# Editing a minibinder against a Ruminococcus LSM domain-containing protein

The target was an LSM domain-containing protein from Ruminococcus.

Target sequence: MVMKDFAPYFDFETKVKITTADAQSFIGVITGFEDELDTESKKDELELDVGDRYVMIEMPDIVSVEKV

Starting binder: SAFPMRITLDDGKIAHIIAALAGNILTVTLRKPSGEIEKFNFPVPSDPTEAQVRELASKIVDTLAKNLPGLDEDATREKLARKLMRMIFNP

A model of the two together, with the target as the first chain:
């Protein structure tokens, strides 16, 4: 998925479930975006606040986003 | 439309901002490390020059610094100002 697919959730309030191609899921609030030029992975990354930590998720690995 | 971005504060705590332009008003939403949210409005001239964008970014950083402990180091403020200028100048 690409950044514009997540734009409806850029409010620091909406909780989302992010599902990756390896069937992992992450639940949290979207807090950031890192451009591929600035990441070690050389891919766009989404930042998610899962309550006790921030998780960086490579955006090409994301297969779905849904409001919780 | 703007995207959220991370601010690493001088003490290593993390804050986040989103800047969104509607008409001639830029709304900057701040998420503090505590999770507390504040919003600030800034007037934006139509078709701003680079100098106007730089002045606006400086005003935004000054306002955020008044509301965020740990936004005092020049390097931290300059990095934030550069990110804001890119967001406003090339939306």
């Amino acid at each position: 998925m690409v950044m514009k697919d997540f734009a409806p959730y850029f409010d620091f309030e909406t909780k989302v479930k992010i599902t990756t191609a390896d069937a992992q899921s992450f639940i949290g609030v979207i807090t950031g975006f890192e451009d591929e030029l600035d990441t070690e992975s050389k891919k766009d990354e989404l930042e998610l606040d899962v309550g006790d930590r921030y998780v960086m998720i490579e955006m090409p690995d994301i297969v779905s986003v849904e409001k919780v | 439309s703007a995207f959220p971005m991370r601010i690493t504060l001088d003490d290593g705590k993390i804050a986040h901002i989103i800047a969104a332009l509607a008409g001639n008003i830029l709304t900057v939403t701040l998420r503090k490390p505590s999770g507390e949210i504040e919003k600030f409005n800034f007037p934006v001239p139509s078709d701003p020059t680079e100098a106007q964008v730089r002045e606006l970014a400086s005003k935004i950083v000054d306002t955020l610094a008044k509301n965020l402990p740990g936004l005092d180091e020049d390097a931290t403020r300059e990095k934030l100002a550069r990110k804001l200028m890119r967001m406003i100048f090339n939306p």

All structures and outcomes here were predicted by computation, and none was checked by experiment.

## Design 1: F3A, I17D, R31L

Together, F3A, I17D and R31L came out behind the starting binder in the prediction. Binder F3 had rested against target M3, F10 and F33, while I17 only grazed target F12. Binder R31 had lain against target F12 and T31 and formed a salt bridge with D49. The variant could not be placed reliably, and no single edit could be blamed.

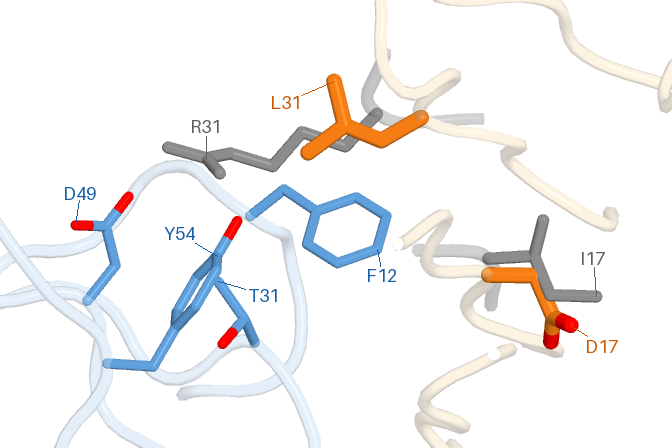
R31L and I17D near target F12, T31, D49 and Y54, with old side chains gray, new ones orange and target residues blue. Throughout, dashed lines are the polar contacts of just the one model drawn; some don't hold up in repeat predictions, and the text doesn't count them.

## Design 2: R6K, I18L, R31F

R6K, I18L and R31F finished about level with the start, which remained the current lead. K6 kept the salt bridge to target E47, but L18 lost target F10, and F31 touched only target F12. The binder shifted, pairing its K79 and R82 with target E34 and D38, which may have offset the losses.

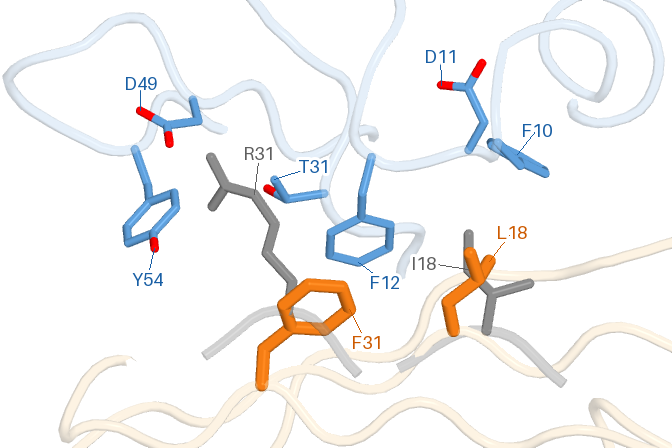
I18L and R31F with target F10, D11, F12, T31, D49 and Y54.

## Design 3: P91Q

P91Q, at the binder's C-terminus, came out ahead in the prediction and became the current lead. Neither residue held a lasting contact with the target, and binder I18 lost touch with target D11. The contacts did not explain the gain.

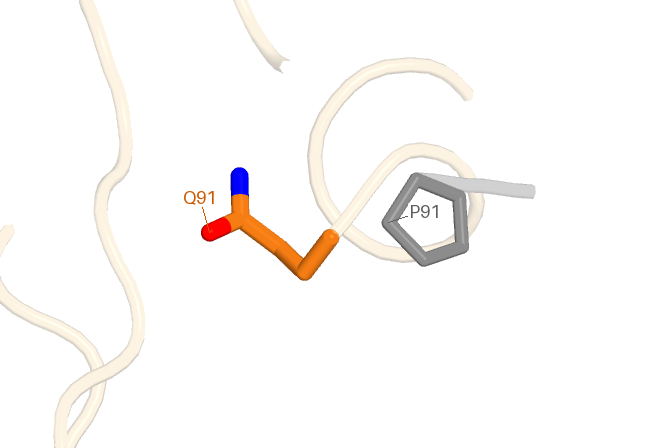
P91Q, with the old binder overlaid on the new pose and no target residue close enough to draw.

## Design 4: R31K

R31K, in the third strand, fell far behind the current lead. Lysine still touched target F12 but lost T31 and the salt bridge to D49. The binder moved, drawing its P4 off target F12 and T31. Positive charge alone was apparently not enough in this background.

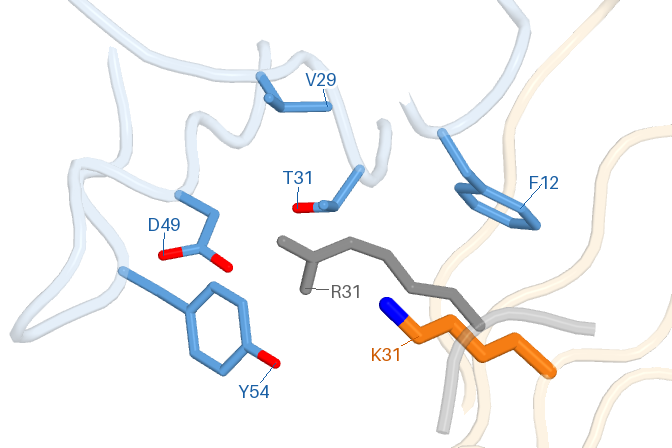
R31K with target F12, V29, T31, D49 and Y54.

## Design 5: T29R

With T29R, the prediction put the binder far behind. The threonine had sat against target F12, and the variant had no dependable binding pose. A long, charged side chain may have fitted poorly beside that aromatic ring.

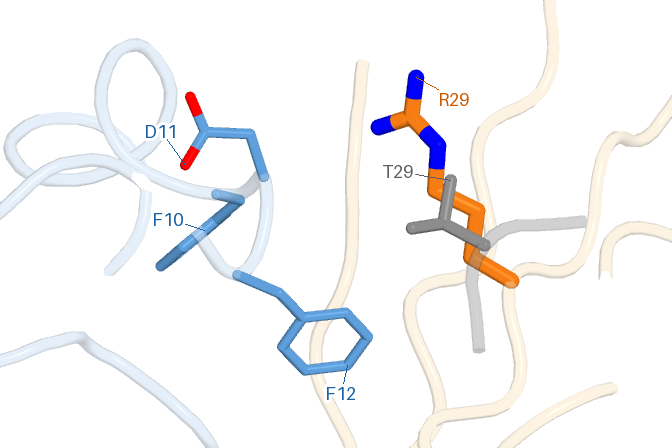
T29R with target F10, D11 and F12.

## Design 6: I14V, I17V, I18W

The second-strand edits I14V, I17V and I18W came out far behind. I14 had contacted target Y54, I17 had brushed target F12, and I18 had lain against target F10 and F12. No convincing complex emerged. Crowding by tryptophan was plausible, but the edits were not separated.

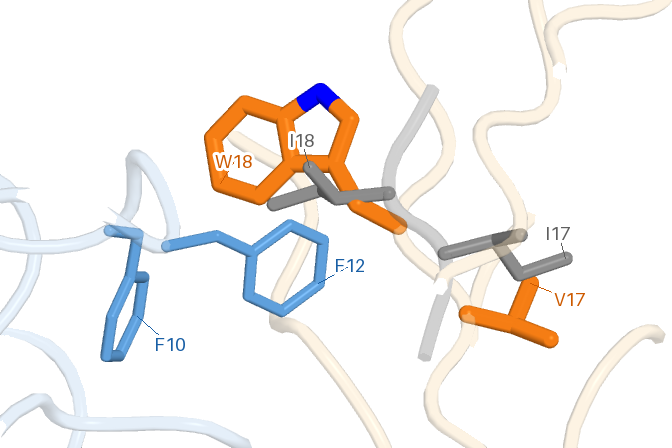
I18W and I17V with target F10 and F12.

## Design 7: R31I

R31I trailed the current lead by a wide margin. Isoleucine could not pair with target D49 and scarcely reached F12. In the shifted complex, binder I14, I18 and T29 lost target Y54, F10 and F12, respectively, suggesting a disturbance across the sheet.

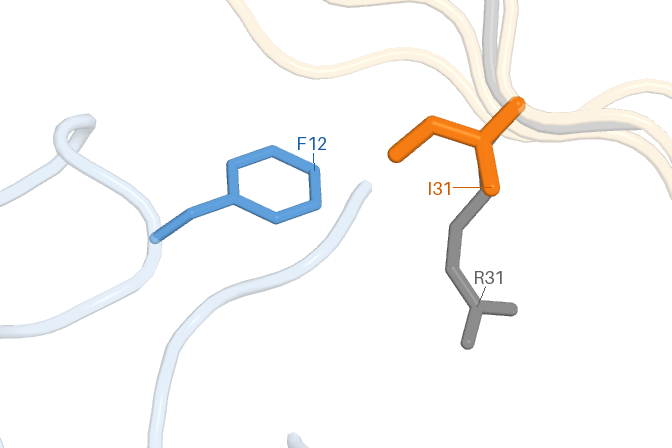
R31I with target F12, the old binder overlaid on the new pose.

## Design 8: R31H

R31H landed far behind in the prediction, with no trustworthy pose. Histidine is shorter than arginine and mostly neutral, so it probably could not span target F12 and D49, and nothing evidently compensated here.

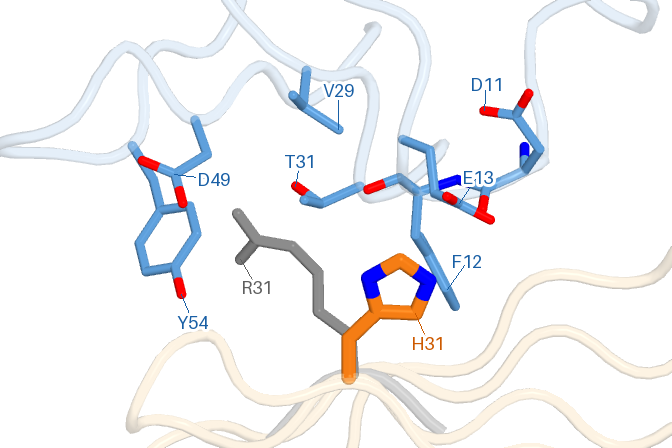
R31H overlaid on the earlier pose, near target F12, T31, D49 and Y54.

## Design 9: A2V, R6L, I17V

Combining A2V, R6L and I17V left the design far behind, its placement uncertain. A2 and I17 had only skimmed target F10 and F12, whereas R6 had formed a salt bridge with target E47. Losing that charge was a likely cause, though it was not tested alone.

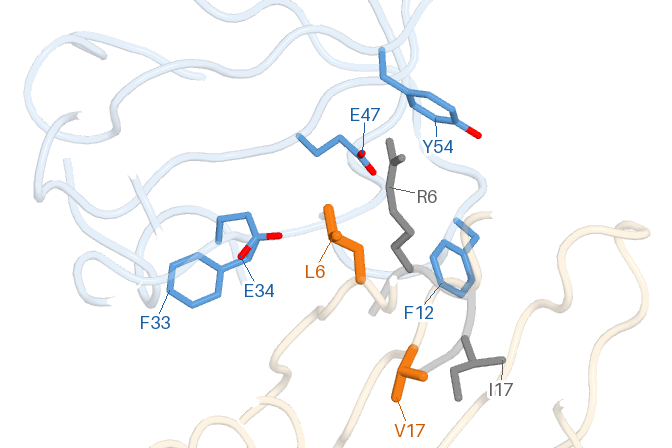
R6L and I17V with target F12, F33, E34, E47 and Y54.

## Design 10: I14R, K66E, M87Y

I14R, K66E and M87Y came out far ahead and joined P91Q in the current lead. R14 kept the contact with target Y54 and added a salt bridge to E47. In the second helix, Y87 settled against target M3 and F33, where methionine had made no stable contact. Binder position 66 stayed off the interface.

Elsewhere, binder R6 gained a salt bridge to target E34, while binder F3 let go of target F10 and F33. Both charge pairing and aromatic packing plausibly helped, but their shares could not be separated here.

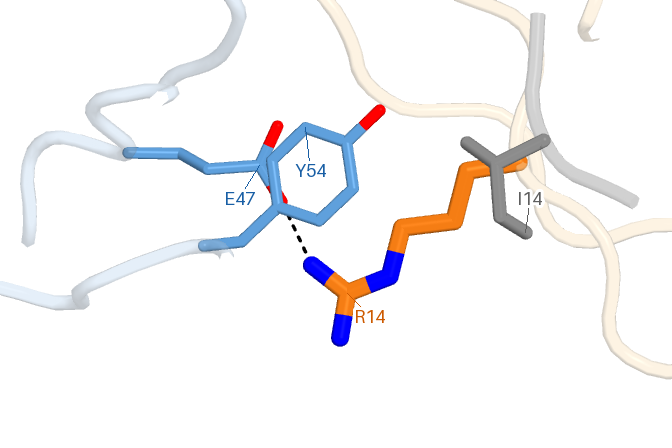
I14R with target E47 and Y54.

## Design 11: R6K, I37W, Y87V

R6K, I37W and Y87V dropped far behind the current lead and gave no reliable complex. R6 had paired with target E34 and E47, I37 had touched target F12, and Y87 had covered target M3 and F33. Design 2 had tolerated R6K, which cast some suspicion on the bulky tryptophan or short valine, although the background had since changed.

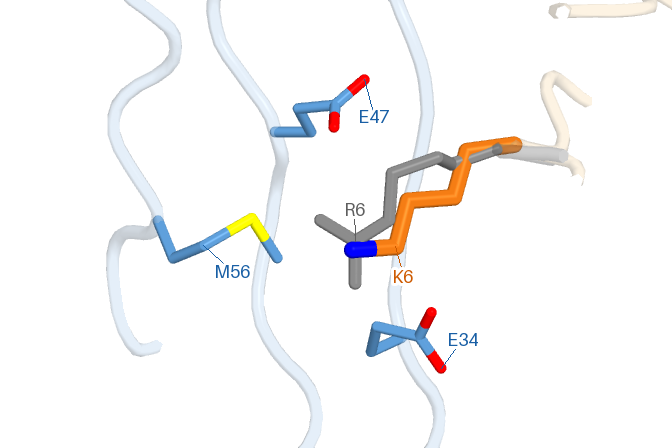
R6K with target E34, E47 and M56.

## Design 12: R14K

R14K ran roughly even with the current lead and was not kept. Lysine stayed against target Y54 but lost the salt bridge to E47, suggesting that this bridge was not essential to the gain in design 10.

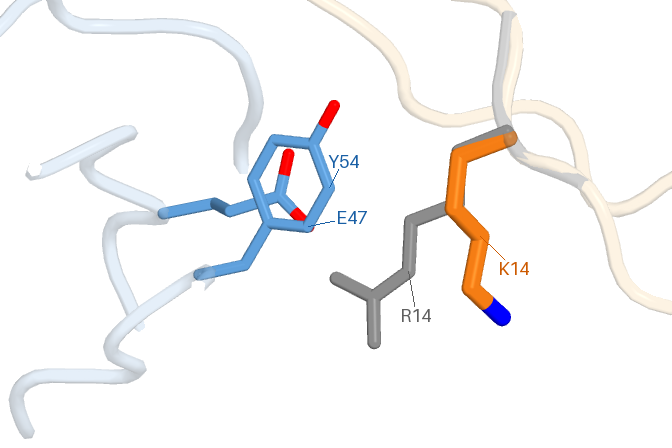
R14K with target E47 and Y54.

## Design 13: R82L

R82L, in the second helix, came out far behind. Arginine had formed salt bridges with target D35 and D38 and leaned on L37, whereas leucine made no persistent contact. This acidic stretch appeared to favor a long, positively charged partner.

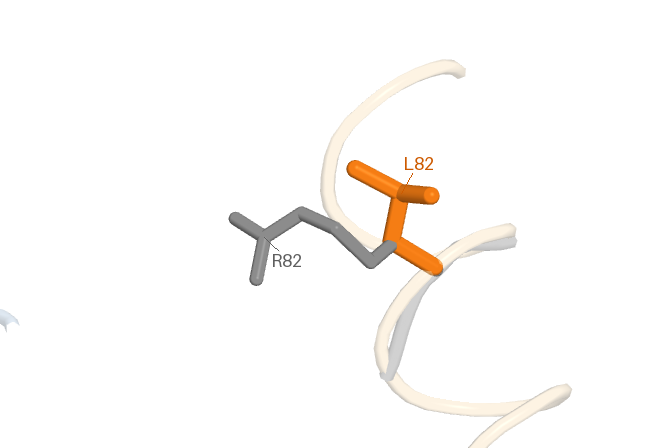
R82L, with the old binder overlaid on the new pose and no target residue close enough to draw.

## Design 14: Y87H

Y87H put the design far behind in the prediction. Histidine left target M3 and F33 and hydrogen-bonded to D35 instead. Binder K79 and R82 also lost their salt bridges to target E34 and D35, respectively. The new polar contact seemed a poor trade for tyrosine's hydrophobic packing.

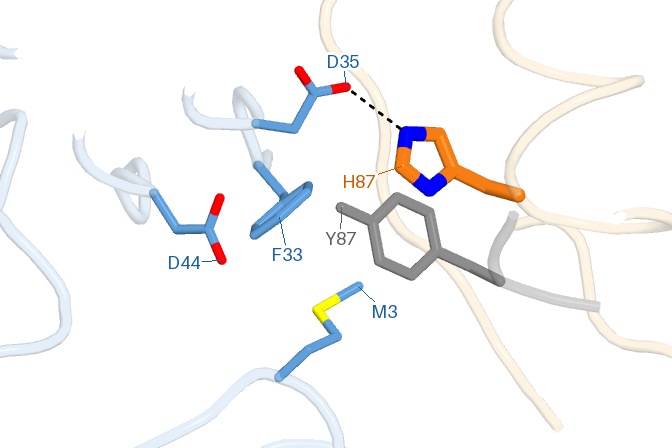
Y87H with target M3, F33, D35 and D44.

## Design 15: K83Y

K83Y moved ahead and was carried into the current lead. Lysine's salt bridge to target D35 gave way to a tyrosine that lay against target F33 and D35 and hydrogen-bonded to their backbone. Binder R31 also gained a hydrogen bond to target Y54. Ring packing with backbone bonding apparently outweighed the lost charge pair.

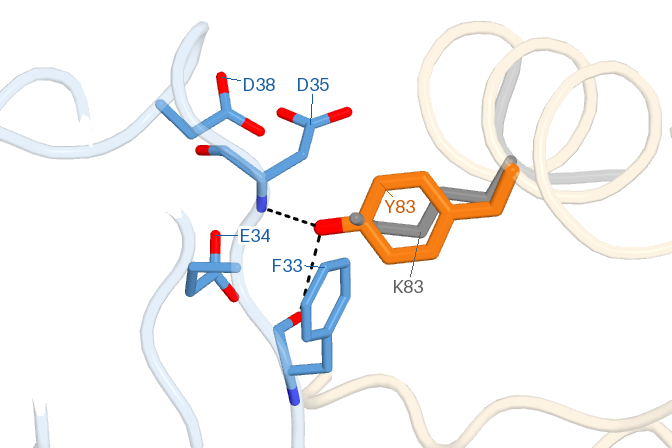
K83Y with target F33, E34, D35 and D38.

## Design 16: R31K

R31K, made on this newer background, came out about level and was not adopted. Lysine kept target F12 but lost the salt bridge to D49 and the hydrogen bond to Y54. The same edit had been costly in design 4, so contacts acquired since then may have reduced the binder's reliance on R31.

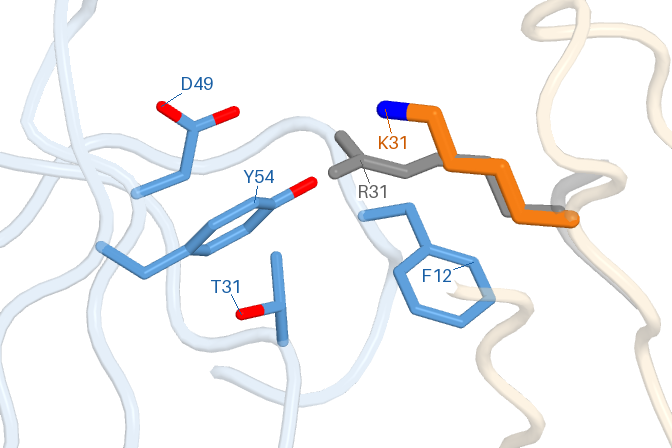
R31K with target F12, T31, D49 and Y54.

## Design 17: F3A

F3A on its own finished far behind the current lead. Alanine touched target M3, F10 and F33, where phenylalanine had touched only M3, so the local contacts did not explain the loss. Farther away, binder R31 lost its hydrogen bond to target Y54, and binder R82 its salt bridge to target D35. The larger ring may have helped seat the binder.

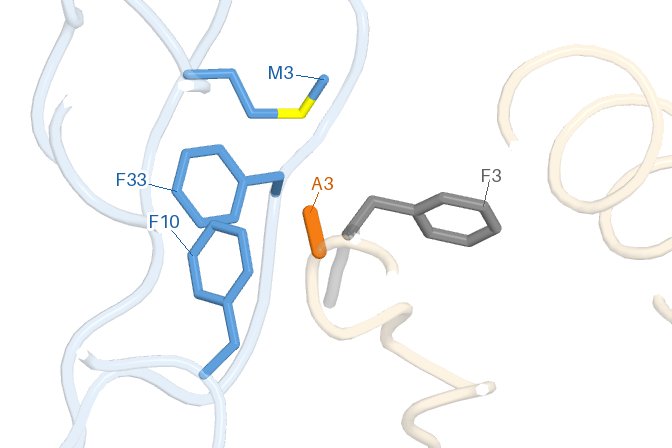
F3A with target M3, F10 and F33.

## Design 18: Q91G

Q91G left the prediction essentially unchanged, and the current lead stood. Neither residue engaged the target consistently, in keeping with the neutral result.

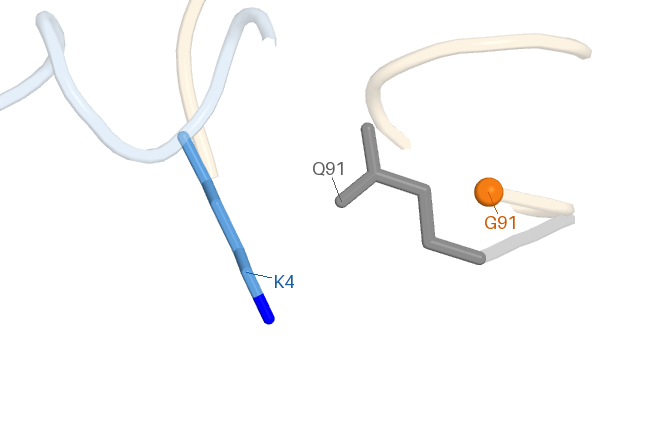
Q91G with target K4.

## The resulting binder

Design 15 was the best overall, carrying I14R, K66E, K83Y, M87Y and P91Q. It came out far ahead of the start, with a confidently predicted interface.

Final binder: SAFPMRITLDDGKRAHIIAALAGNILTVTLRKPSGEIEKFNFPVPSDPTEAQVRELASKIVDTLAENLPGLDEDATREKLARYLMRYIFNQ

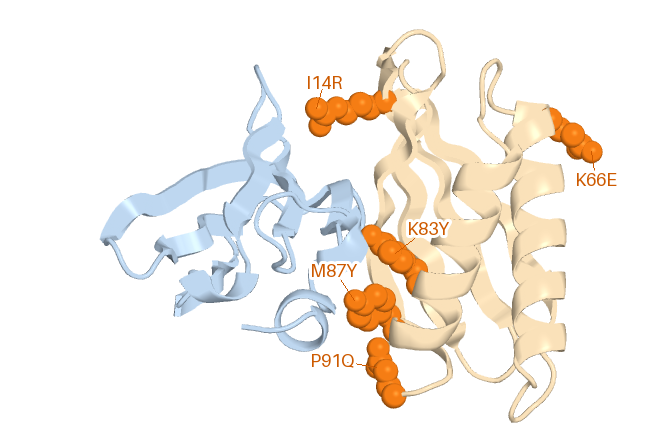
The whole final complex, with the target pale blue, the binder pale orange and side chains that differ from the start as orange spheres.

## What the predictions favored

The predictions favored positive charges facing the target's acidic residues. Binder R82, paired with target D35 and D38, was strongly preferred over leucine. Binder R6 met target E34 and E47, while binder K79 and R86, never edited, paired with acids between target E34 and E36. Arginine was the safest choice at binder position 31, spanning target F12 and D49, although its importance depended on the rest of the interface. At binder position 14, either arginine or lysine served against target Y54.

Aromatic side chains were favored around target M3 and F33: phenylalanine at binder position 3 and tyrosines at 83 and 87, with Y83 also bonding to the target backbone. On the binder's sheet, P4, H16, I18, T29 and I37 covered the patch around target F10 and F12 with small or medium side chains.

The predictions argued against shrinking binder F3 or Y87, removing the charge of R82, or placing arginine at position 29. Leucine at binder position 6 and tryptophan at 18 or 37 also looked risky, though each was seen only alongside other edits.